Interface mutations in a minibinder against UPF0342 protein CJ205_06735

A phenylalanine on one of the target's helices marks the site, amid other nonpolar side chains and a border rich in glutamine and glutamate. The target is UPF0342 protein CJ205_06735 from Aerococcaceae, and the binder is a helical minibinder of 93 residues. All structures and binding effects are computed estimates that have not been tested experimentally.

Target sequence: MSNNIYDTANQLERDLRESELFASLKDAFEGIQNNEEASELFEEFKEASQKYQMYQMMGQQPSEEEQKELQELSERVTENEHIKALMDAEQQLNQLIQDINNIITKPLLEVYQPEQEEK

Starting binder, the initial lead: SNRFARFQLRLLGGFGPGSDAAFFFVTSTARFNGVTVEEAAEMLVDAAKEEEEDGEEDEDAMSKEELKEFLRRLQRSGYLSEDAARRLIRELD

Co-folded model of the target and the binder:
């Protein structure tokens, strides 16, 4: 039975969901949720980031005091071990996704540069 | 306007361009606001180019050379493709 490209893409999604890298991302998020300090910092940063997006949409800029508060919050967030684990897990998963994208786009590159595929 | 992107360059300069805080700020604010990291990086590059053209560079803001290294970190970390990072770095000359 010939394989259609959408069945293959759905299988890739299932394989991603079952991968160790995806499990590590989920574990990192659970680690944040299970630590009160980490979860409070993460939610505080999320809310601050959404507030500043709203300022940008309105053509406004945060006050100097709000900018300082964001800077101090960002430093506290990135020093947290649970949030660092999330950063590491995201980077590894992002690299996998980039590798997959390179694989699936390779045929397109070969159409435009067929004489170079020997390397 | 680019007032928000100029604010971001100043904030990132304050963290230090190689710091985890600078990296986390850019990647997380993009995620929470539904913007790709590539789009966020493009706005930073545009803001850096406008500051140089104005001739009034903020000494506290991330410089073009610092931004190039930051873009390389984003690429090494999987948030930017190699092609996107190369294109954006070339814009900074």
């Amino acid at each position: 039975m010939s394989n259609n490209i959408y069945d293959t893409a759905n299988q890739l999604e299932r394989d991603l969901r079952e991968s160790e890298l995806f499990a590590s991302l989920k574990d990192a998020f659970e680690g944040i949720q299970n630590n009160e300090e980490a979860s409070e910092l993460f939610e505080e940063f999320k809310e601050a980031s959404q507030k500043y997006q709203m300022y940008q949409m309105m053509g406004q800029q945060p006050s100097e005091e709000e900018q300082k508060e964001l800077q101090e919050l960002s430093e506290r967030v990135t020093e947290n071990e649970h949030i660092k684990a999330l950063m590491d897990a995201e980077q590894q998963l992002n690299q996998l996704i980039q590798d997959i994208n390179n694989i699936i786009t390779k045929p397109l590159l070969e159409v435009y540069q067929p004489e170079q595929e020997e390397k | 306007s680019n007032r928000f992107a100029r604010f971001q360059l100043r904030l990132l300069g304050g963290f230090g361009p190689g710091s985890d805080a600078a990296f986390f700020f850019v990647t997380s604010t993009a995620r929470f606001n539904g913007v790709t990291v590539e789009e966020a990086a493009e706005m930073l590059v545009d803001a850096a180019k406008e500051e140089e053209e104005d001739g009034e560079e903020d000494e506290d803001a991330m410089s073009k050379e610092e931004l190039k290294e930051f873009l390389r970190r984003l690429q090494r970390s999987g948030y930017l493709s190699e092609d996107a990072a190369r294109r954006l770095i070339r814009e900074l000359d």

Taken together, p.Phe15Ser + p.Asp20Gln + p.Thr29Phe are predicted to disfavor binding. In the current lead, Phe15 on helix 1 rests against target Gln71 and Ser74, while Asp20 and Thr29 only graze the target. Serine gives up packing surface and the new ring may crowd target Phe45, but the candidate cannot be placed reliably and neither cause is isolated.

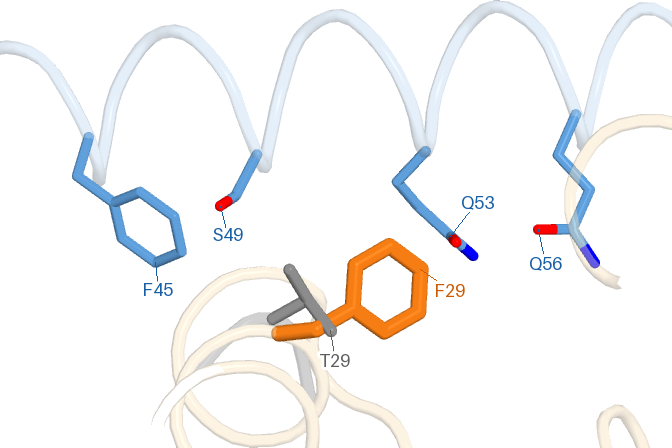
Mutation p.Thr29Phe (old side chain gray, new orange) is shown with target Phe45, Ser49, Gln53 and Gln56 (blue). In every panel, a dashed line is a polar contact in that particular model; the discussion ignores those that don't recur across predictions.

The candidate with p.Tyr79Thr is predicted to bind more weakly than the current lead. Binder Tyr79 reaches from a loop to hydrogen-bond with target Glu90 and lie against Asn94. Threonine keeps a hydroxyl but is probably too short to do the same, although its position is uncertain.

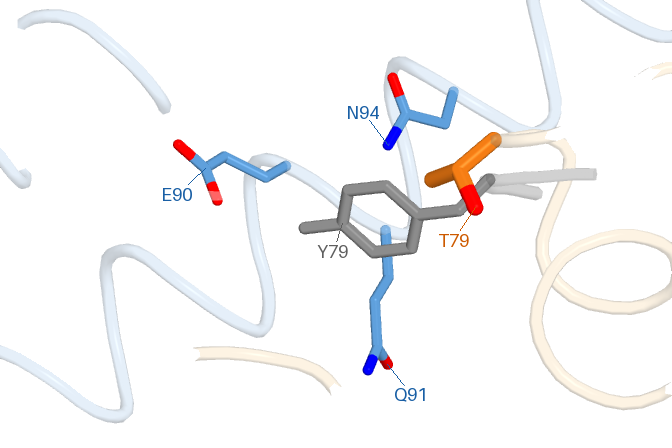
Mutation p.Tyr79Thr is shown with target Glu90, Gln91 and Asn94.

The p.Phe24Arg variant is expected to show weaker binding than the current lead. Binder Phe24, on helix 2, sits among target Phe45, Val77, Thr78, Ile83 and Met87. No dependable complex emerges, plausibly because this largely nonpolar pocket cannot compensate for burying a charge.

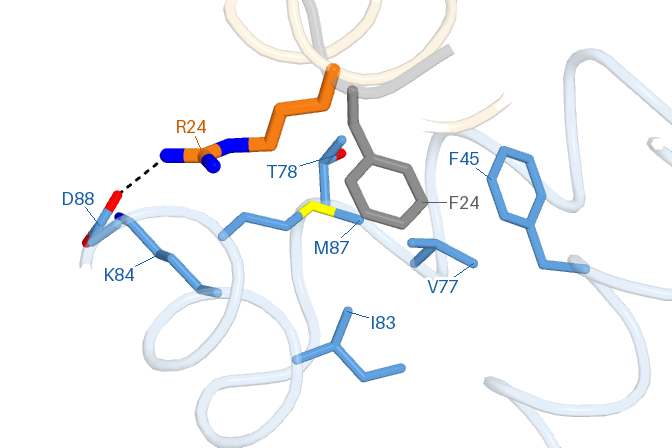
Mutation p.Phe24Arg is shown with target Phe45, Val77, Ile83 and Met87.

As a set, p.Ala21Met + p.Arg31Glu + p.Ser81Asn are computed to disfavor binding strongly. Binder Arg31 forms a salt bridge with target Glu90, which glutamate would be likely to repel. Methionine also adds bulk beside target Glu75, whereas binder Ser81 is peripheral. The new geometry is unresolved, as is each mutation's share.

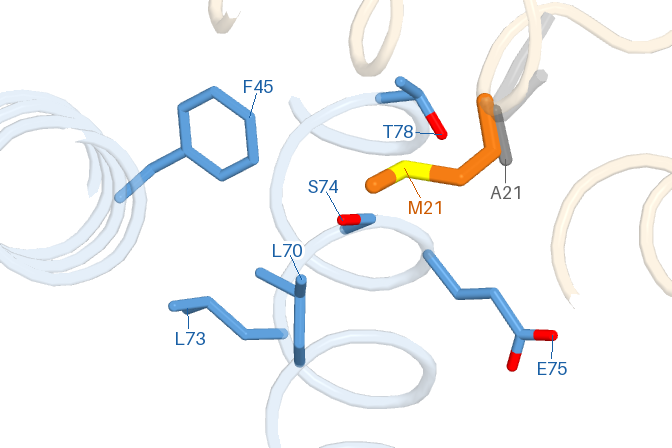
Mutation p.Ala21Met, laid onto the earlier design's pose, is shown with target Ser74, Glu75 and Thr78.

With p.Phe15Val + p.Ala21Leu + p.Gly78Tyr, the binder is predicted to bind more weakly than the current lead. Valine shrinks the side chain facing target Gln71, leucine enlarges the one facing Glu75, and tyrosine replaces a flexible loop glycine near target Asn94. Without a trustworthy model, any of them could be responsible.

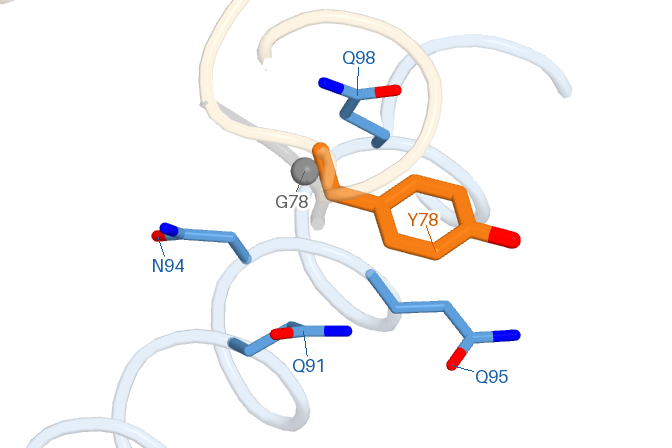
Mutation p.Gly78Tyr is shown with target Asn94, Gln95 and Gln98.

The p.Phe23Tyr variant is expected to bind on par with the current lead and is not kept. Binder Phe23 touches target Met87 and Gln91, whereas tyrosine makes no lasting contact. This suggests that the ring's packing contributes little.

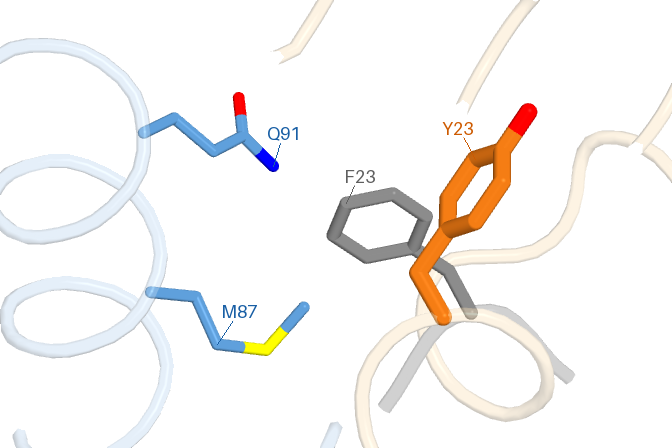
Mutation p.Phe23Tyr is shown with target Met87 and Gln91.

In combination, p.Phe7Leu + p.Asp20Glu + p.Tyr79Glu are predicted to disfavor binding strongly. The binder loses one ring against target Pro62 and Gln67, and trades the tyrosine bonded to target Glu90 for a like charge. Either could contribute, but the candidate has no reliable placement.

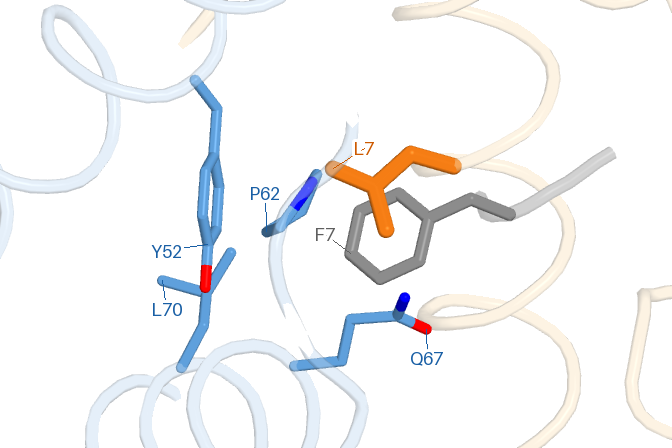
Mutation p.Phe7Leu is shown with target Tyr52, Pro62, Gln67 and Leu70.

The candidate carrying p.Ala21His is computed to bind more weakly than the current lead. Binder Ala21 lies against target Glu75. Its methyl group may allow a close approach that an imidazole ring obstructs, though the histidine's contacts cannot be assigned.

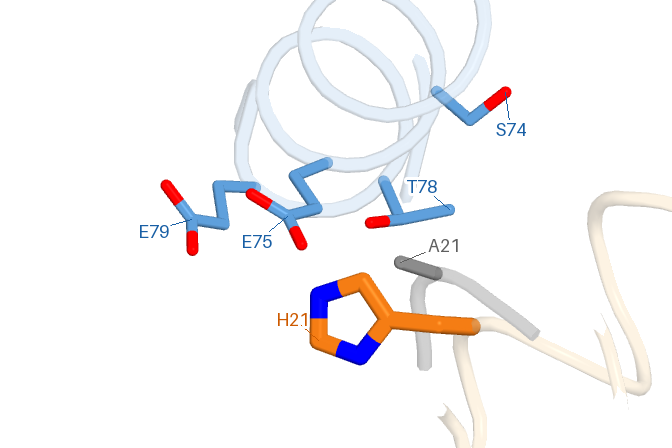
Mutation p.Ala21His is shown with target Ser74, Glu75 and Thr78.

The p.Phe15Leu variant is expected to show much stronger binding and becomes the current lead. Leucine keeps the contacts with target Gln71 and Ser74 and adds Glu75. A smaller, still nonpolar side chain probably fits this helical surface better than a flat ring.

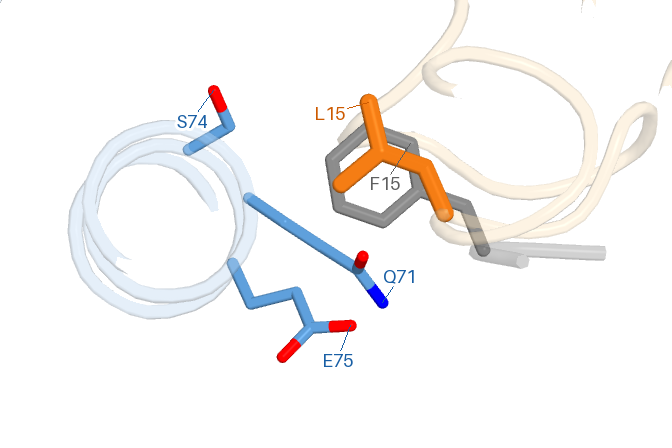
Mutation p.Phe15Leu is shown with target Gln71, Ser74 and Glu75.

Taken on its own, p.Leu15Arg is predicted to disfavor binding strongly. Arginine gains a salt bridge with target Glu75 but leaves Gln71 and Ser74. Binder Phe7 and Gln8 also lose target Tyr52, and binder Gly14 its backbone hydrogen bond to target Gln71. The ion pair apparently cannot offset a poorly seated helix 1.

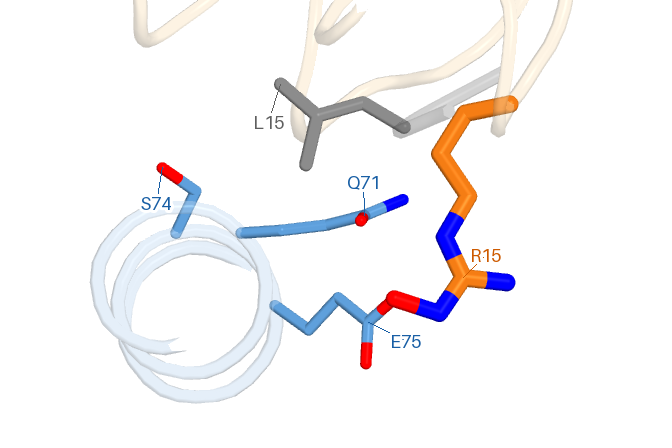
Mutation p.Leu15Arg is shown with target Gln71, Ser74 and Glu75.

With p.Phe4His, the binder is computed to bind more weakly than the current lead. Binder Phe4, early in helix 1, meets target Tyr52 and Gln56, while histidine retains only Gln56. The smaller, more polar ring seems a poorer partner for the tyrosine.

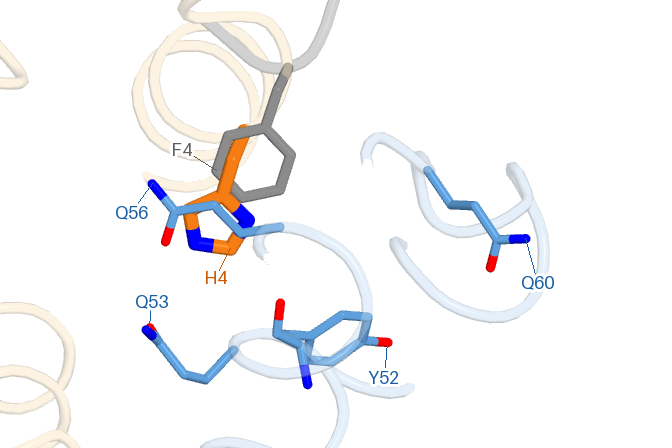
Mutation p.Phe4His is shown with target Tyr52, Gln53 and Gln56.

The p.Phe24Ile variant is expected to show much weaker binding than the current lead. Isoleucine holds target Thr78 and Met87 but loses Phe45, Val77 and Ile83, and binder Thr29 also parts from target Phe45. The pocket appears to need the ring's reach as well as its hydrophobicity.

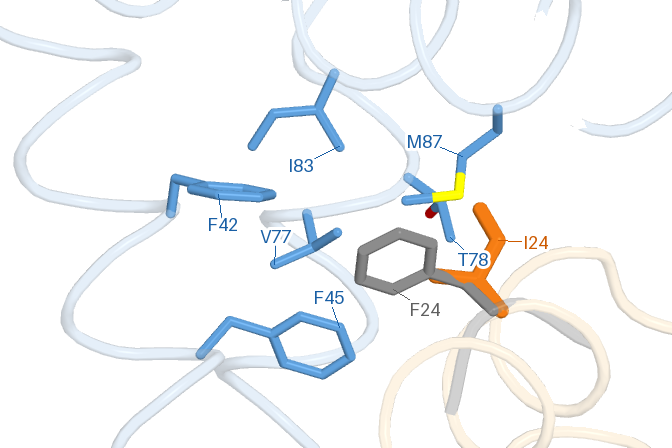
Mutation p.Phe24Ile is shown with target Phe45, Val77, Thr78, Ile83 and Met87.

Together, p.Ala21Leu + p.Phe25Asp + p.Arg31Tyr are predicted to disfavor binding strongly. Aspartate puts a charge where binder Phe25 meets target Phe45, Tyr52 and Leu70, tyrosine removes the salt bridge to Glu90, and leucine may crowd Ser74. The complex is too uncertain to separate these effects.

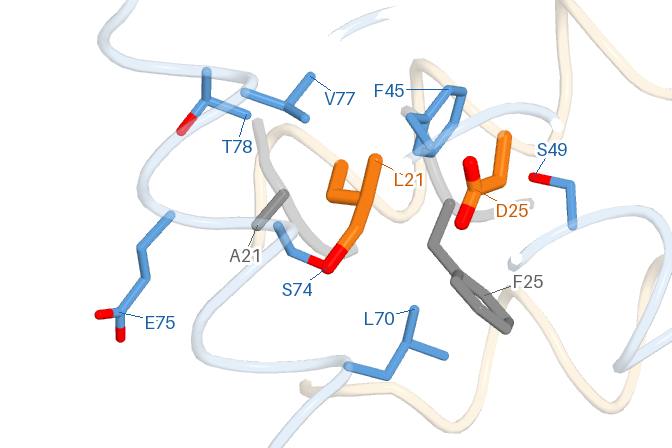
Mutations p.Phe25Asp + p.Ala21Leu are shown with target Phe45, Leu70, Ser74 and Glu75.

The candidate with p.Leu11Ile + p.Leu15Phe + p.Thr29Ile is computed to bind far more weakly than the current lead. Binder residue 11 shifts from target Leu70 and Gln71 to Gln67, and residue 29 now only brushes target Phe45 and Ser49. Binder Gln8 and Phe25 lose target Tyr52. Restoring binder Phe15 plausibly contributes, although here it keeps leucine's partners.

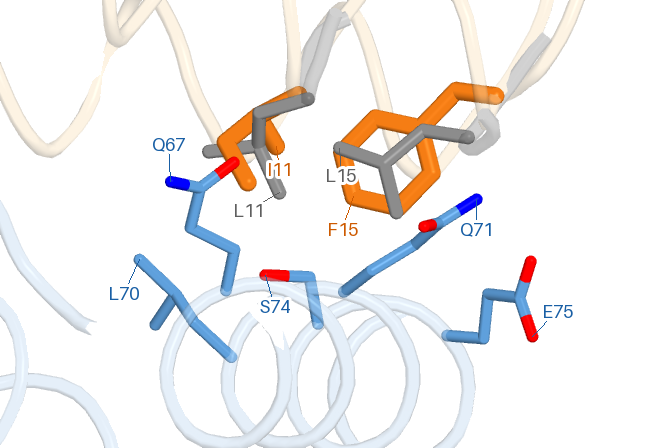
Mutations p.Leu15Phe + p.Leu11Ile are shown with target Gln67, Leu70, Gln71, Ser74 and Glu75.

The p.Leu11Val variant is expected to show stronger binding and becomes the current lead. Valine gives up target Leu70 but stays against Gln71 and adds a backbone hydrogen bond to it. Binder Arg3, Phe4 and Arg10 gain packing with target Gly59, Gln53 and Gln67, respectively, while binder Gln8, Gly14 and Leu15 shed contacts. The shorter side chain may let helix 1 settle more favorably.

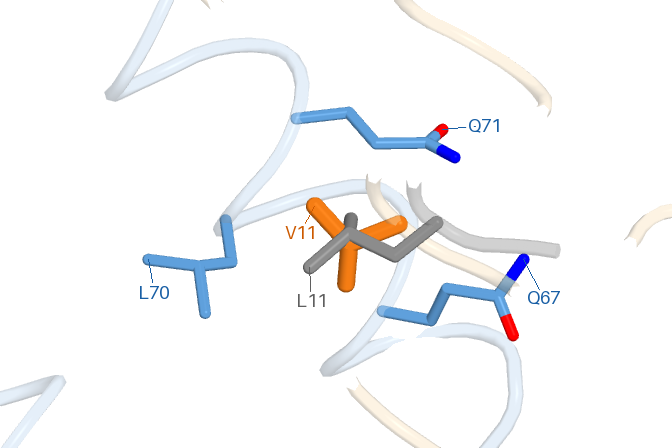
Mutation p.Leu11Val is shown with target Gln67, Leu70 and Gln71.

By itself, p.Arg10Trp is predicted to disfavor binding. Tryptophan preserves the packing against target Gln67 and the backbone bond to Gln71, but not arginine's hydrogen bond to Gln67. Binder Arg3 also leaves target Gly59, and binder Phe32 loses its backbone bond to target Gln50, suggesting that the bulky ring disturbs the wider fit.

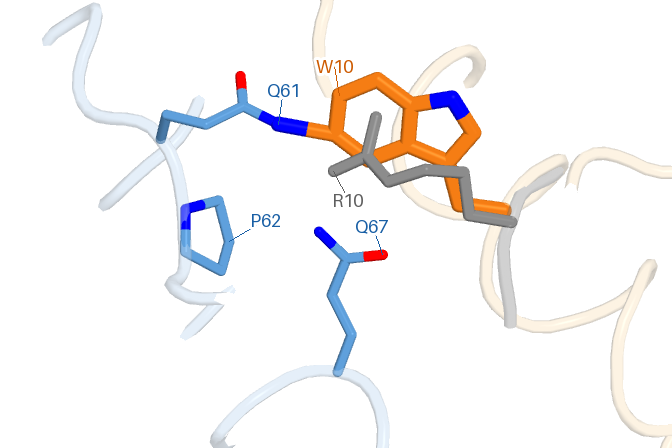
Mutation p.Arg10Trp is shown with target Gln61, Pro62 and Gln67.

With p.Arg3Leu + p.Phe4Trp + p.Arg10Lys, the binder is predicted to bind about as strongly as the current lead, which stays. Leucine touches target Gly59 and Gln60, and tryptophan keeps Tyr52, Gln53 and Gln56. Lysine lacks the hydrogen bond to target Gln67, so that bond is either dispensable or compensated here.

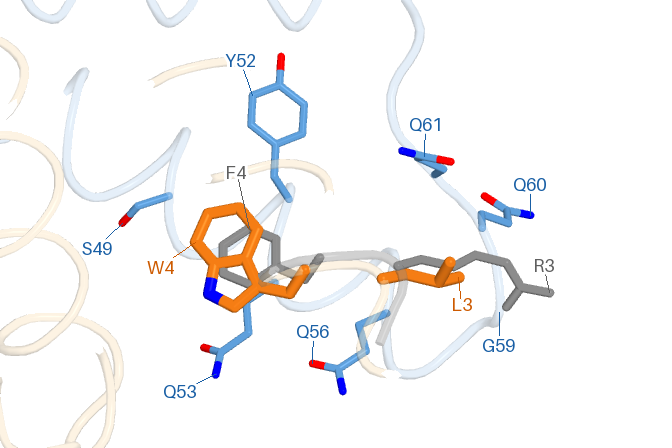
Mutations p.Phe4Trp + p.Arg3Leu are shown with target Tyr52, Gln53, Gln56, Gly59 and Gln60.

The p.Arg3Leu + p.Phe23Leu + p.Asp60Glu variant is expected to show stronger binding and becomes the current lead. The leucines maintain contact with target Gly59 and Met87. Unlike the shorter aspartate, binder loop residue Glu60 hydrogen-bonds to target Gln67, despite the like charge of nearby Glu64. Binder Leu15, Ser77 and Tyr79 gain contacts with target Ser74, Asn94 and Gln91, respectively. No single mutation can be credited.

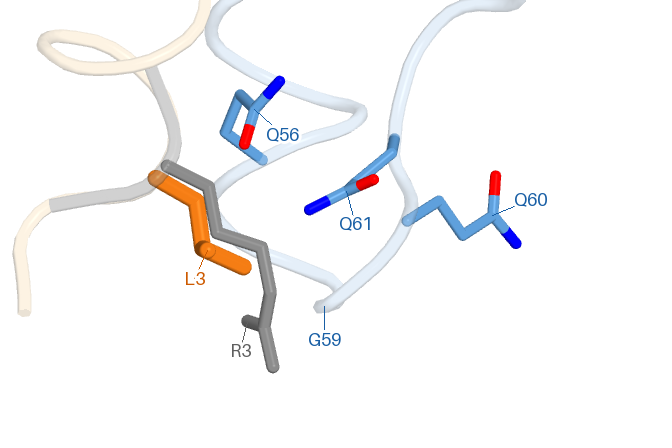
Mutation p.Arg3Leu is shown with target Gln56, Gly59, Gln60 and Gln61.

Taken on its own, p.Phe32Glu is predicted to be roughly binding-neutral and is not kept. Glutamate loses target Phe42, Phe45 and the backbone bond to Gln50, lying instead against Lys46 and Ser49. The lysine's positive charge may compensate, but the contacts do not fully explain this tolerance.

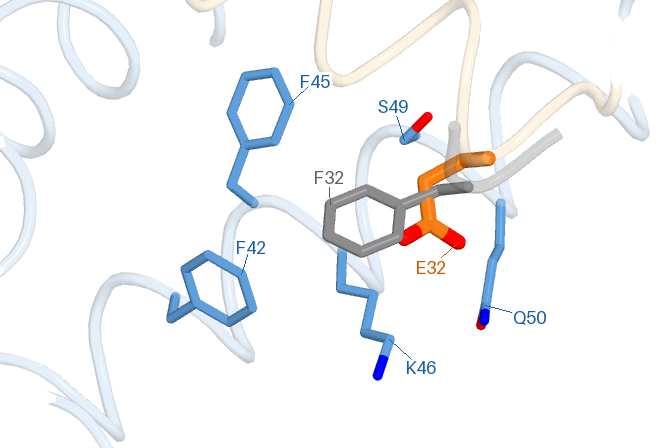
Mutation p.Phe32Glu is shown with target Phe42, Phe45, Lys46 and Ser49.

The best design overall carries p.Arg3Leu + p.Leu11Val + p.Phe15Leu + p.Phe23Leu + p.Asp60Glu. Its interface is modeled with confidence, and it is predicted to bind far more strongly than the starting binder.

Final sequence: SNLFARFQLRVLGGLGPGSDAALFFVTSTARFNGVTVEEAAEMLVDAAKEEEEDGEEDEEAMSKEELKEFLRRLQRSGYLSEDAARRLIRELD

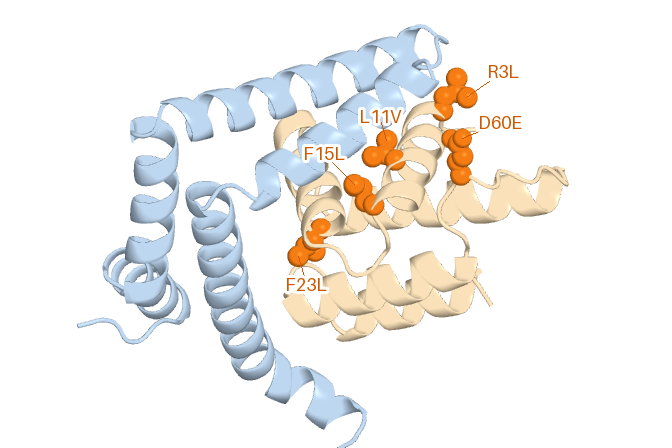
The final complex is shown with the target pale blue, the binder pale orange and side chains that differ from the start as orange spheres.

Against this target, the predictions favor a binder whose helix 2 fills the pocket beside target Phe45 with Phe24 and keeps a small Ala21. On helix 1 they favor compact aliphatic residues, Val11 and Leu15, along target Gln71, a large hydrophobic ring at position 4 against target Tyr52, and arginine over tryptophan at position 10. Binder Tyr79 suits target Glu90. Retaining binder Phe7, Phe25 and Arg31 and adopting Leu3, Leu23 and Glu60 are supported only by combined mutations, while positions 23 and 32 tolerate some change. The predictions disfavor a charged or smaller side chain at binder position 24, added bulk at 21, phenylalanine or arginine at 15, histidine at 4 and a short side chain at 79.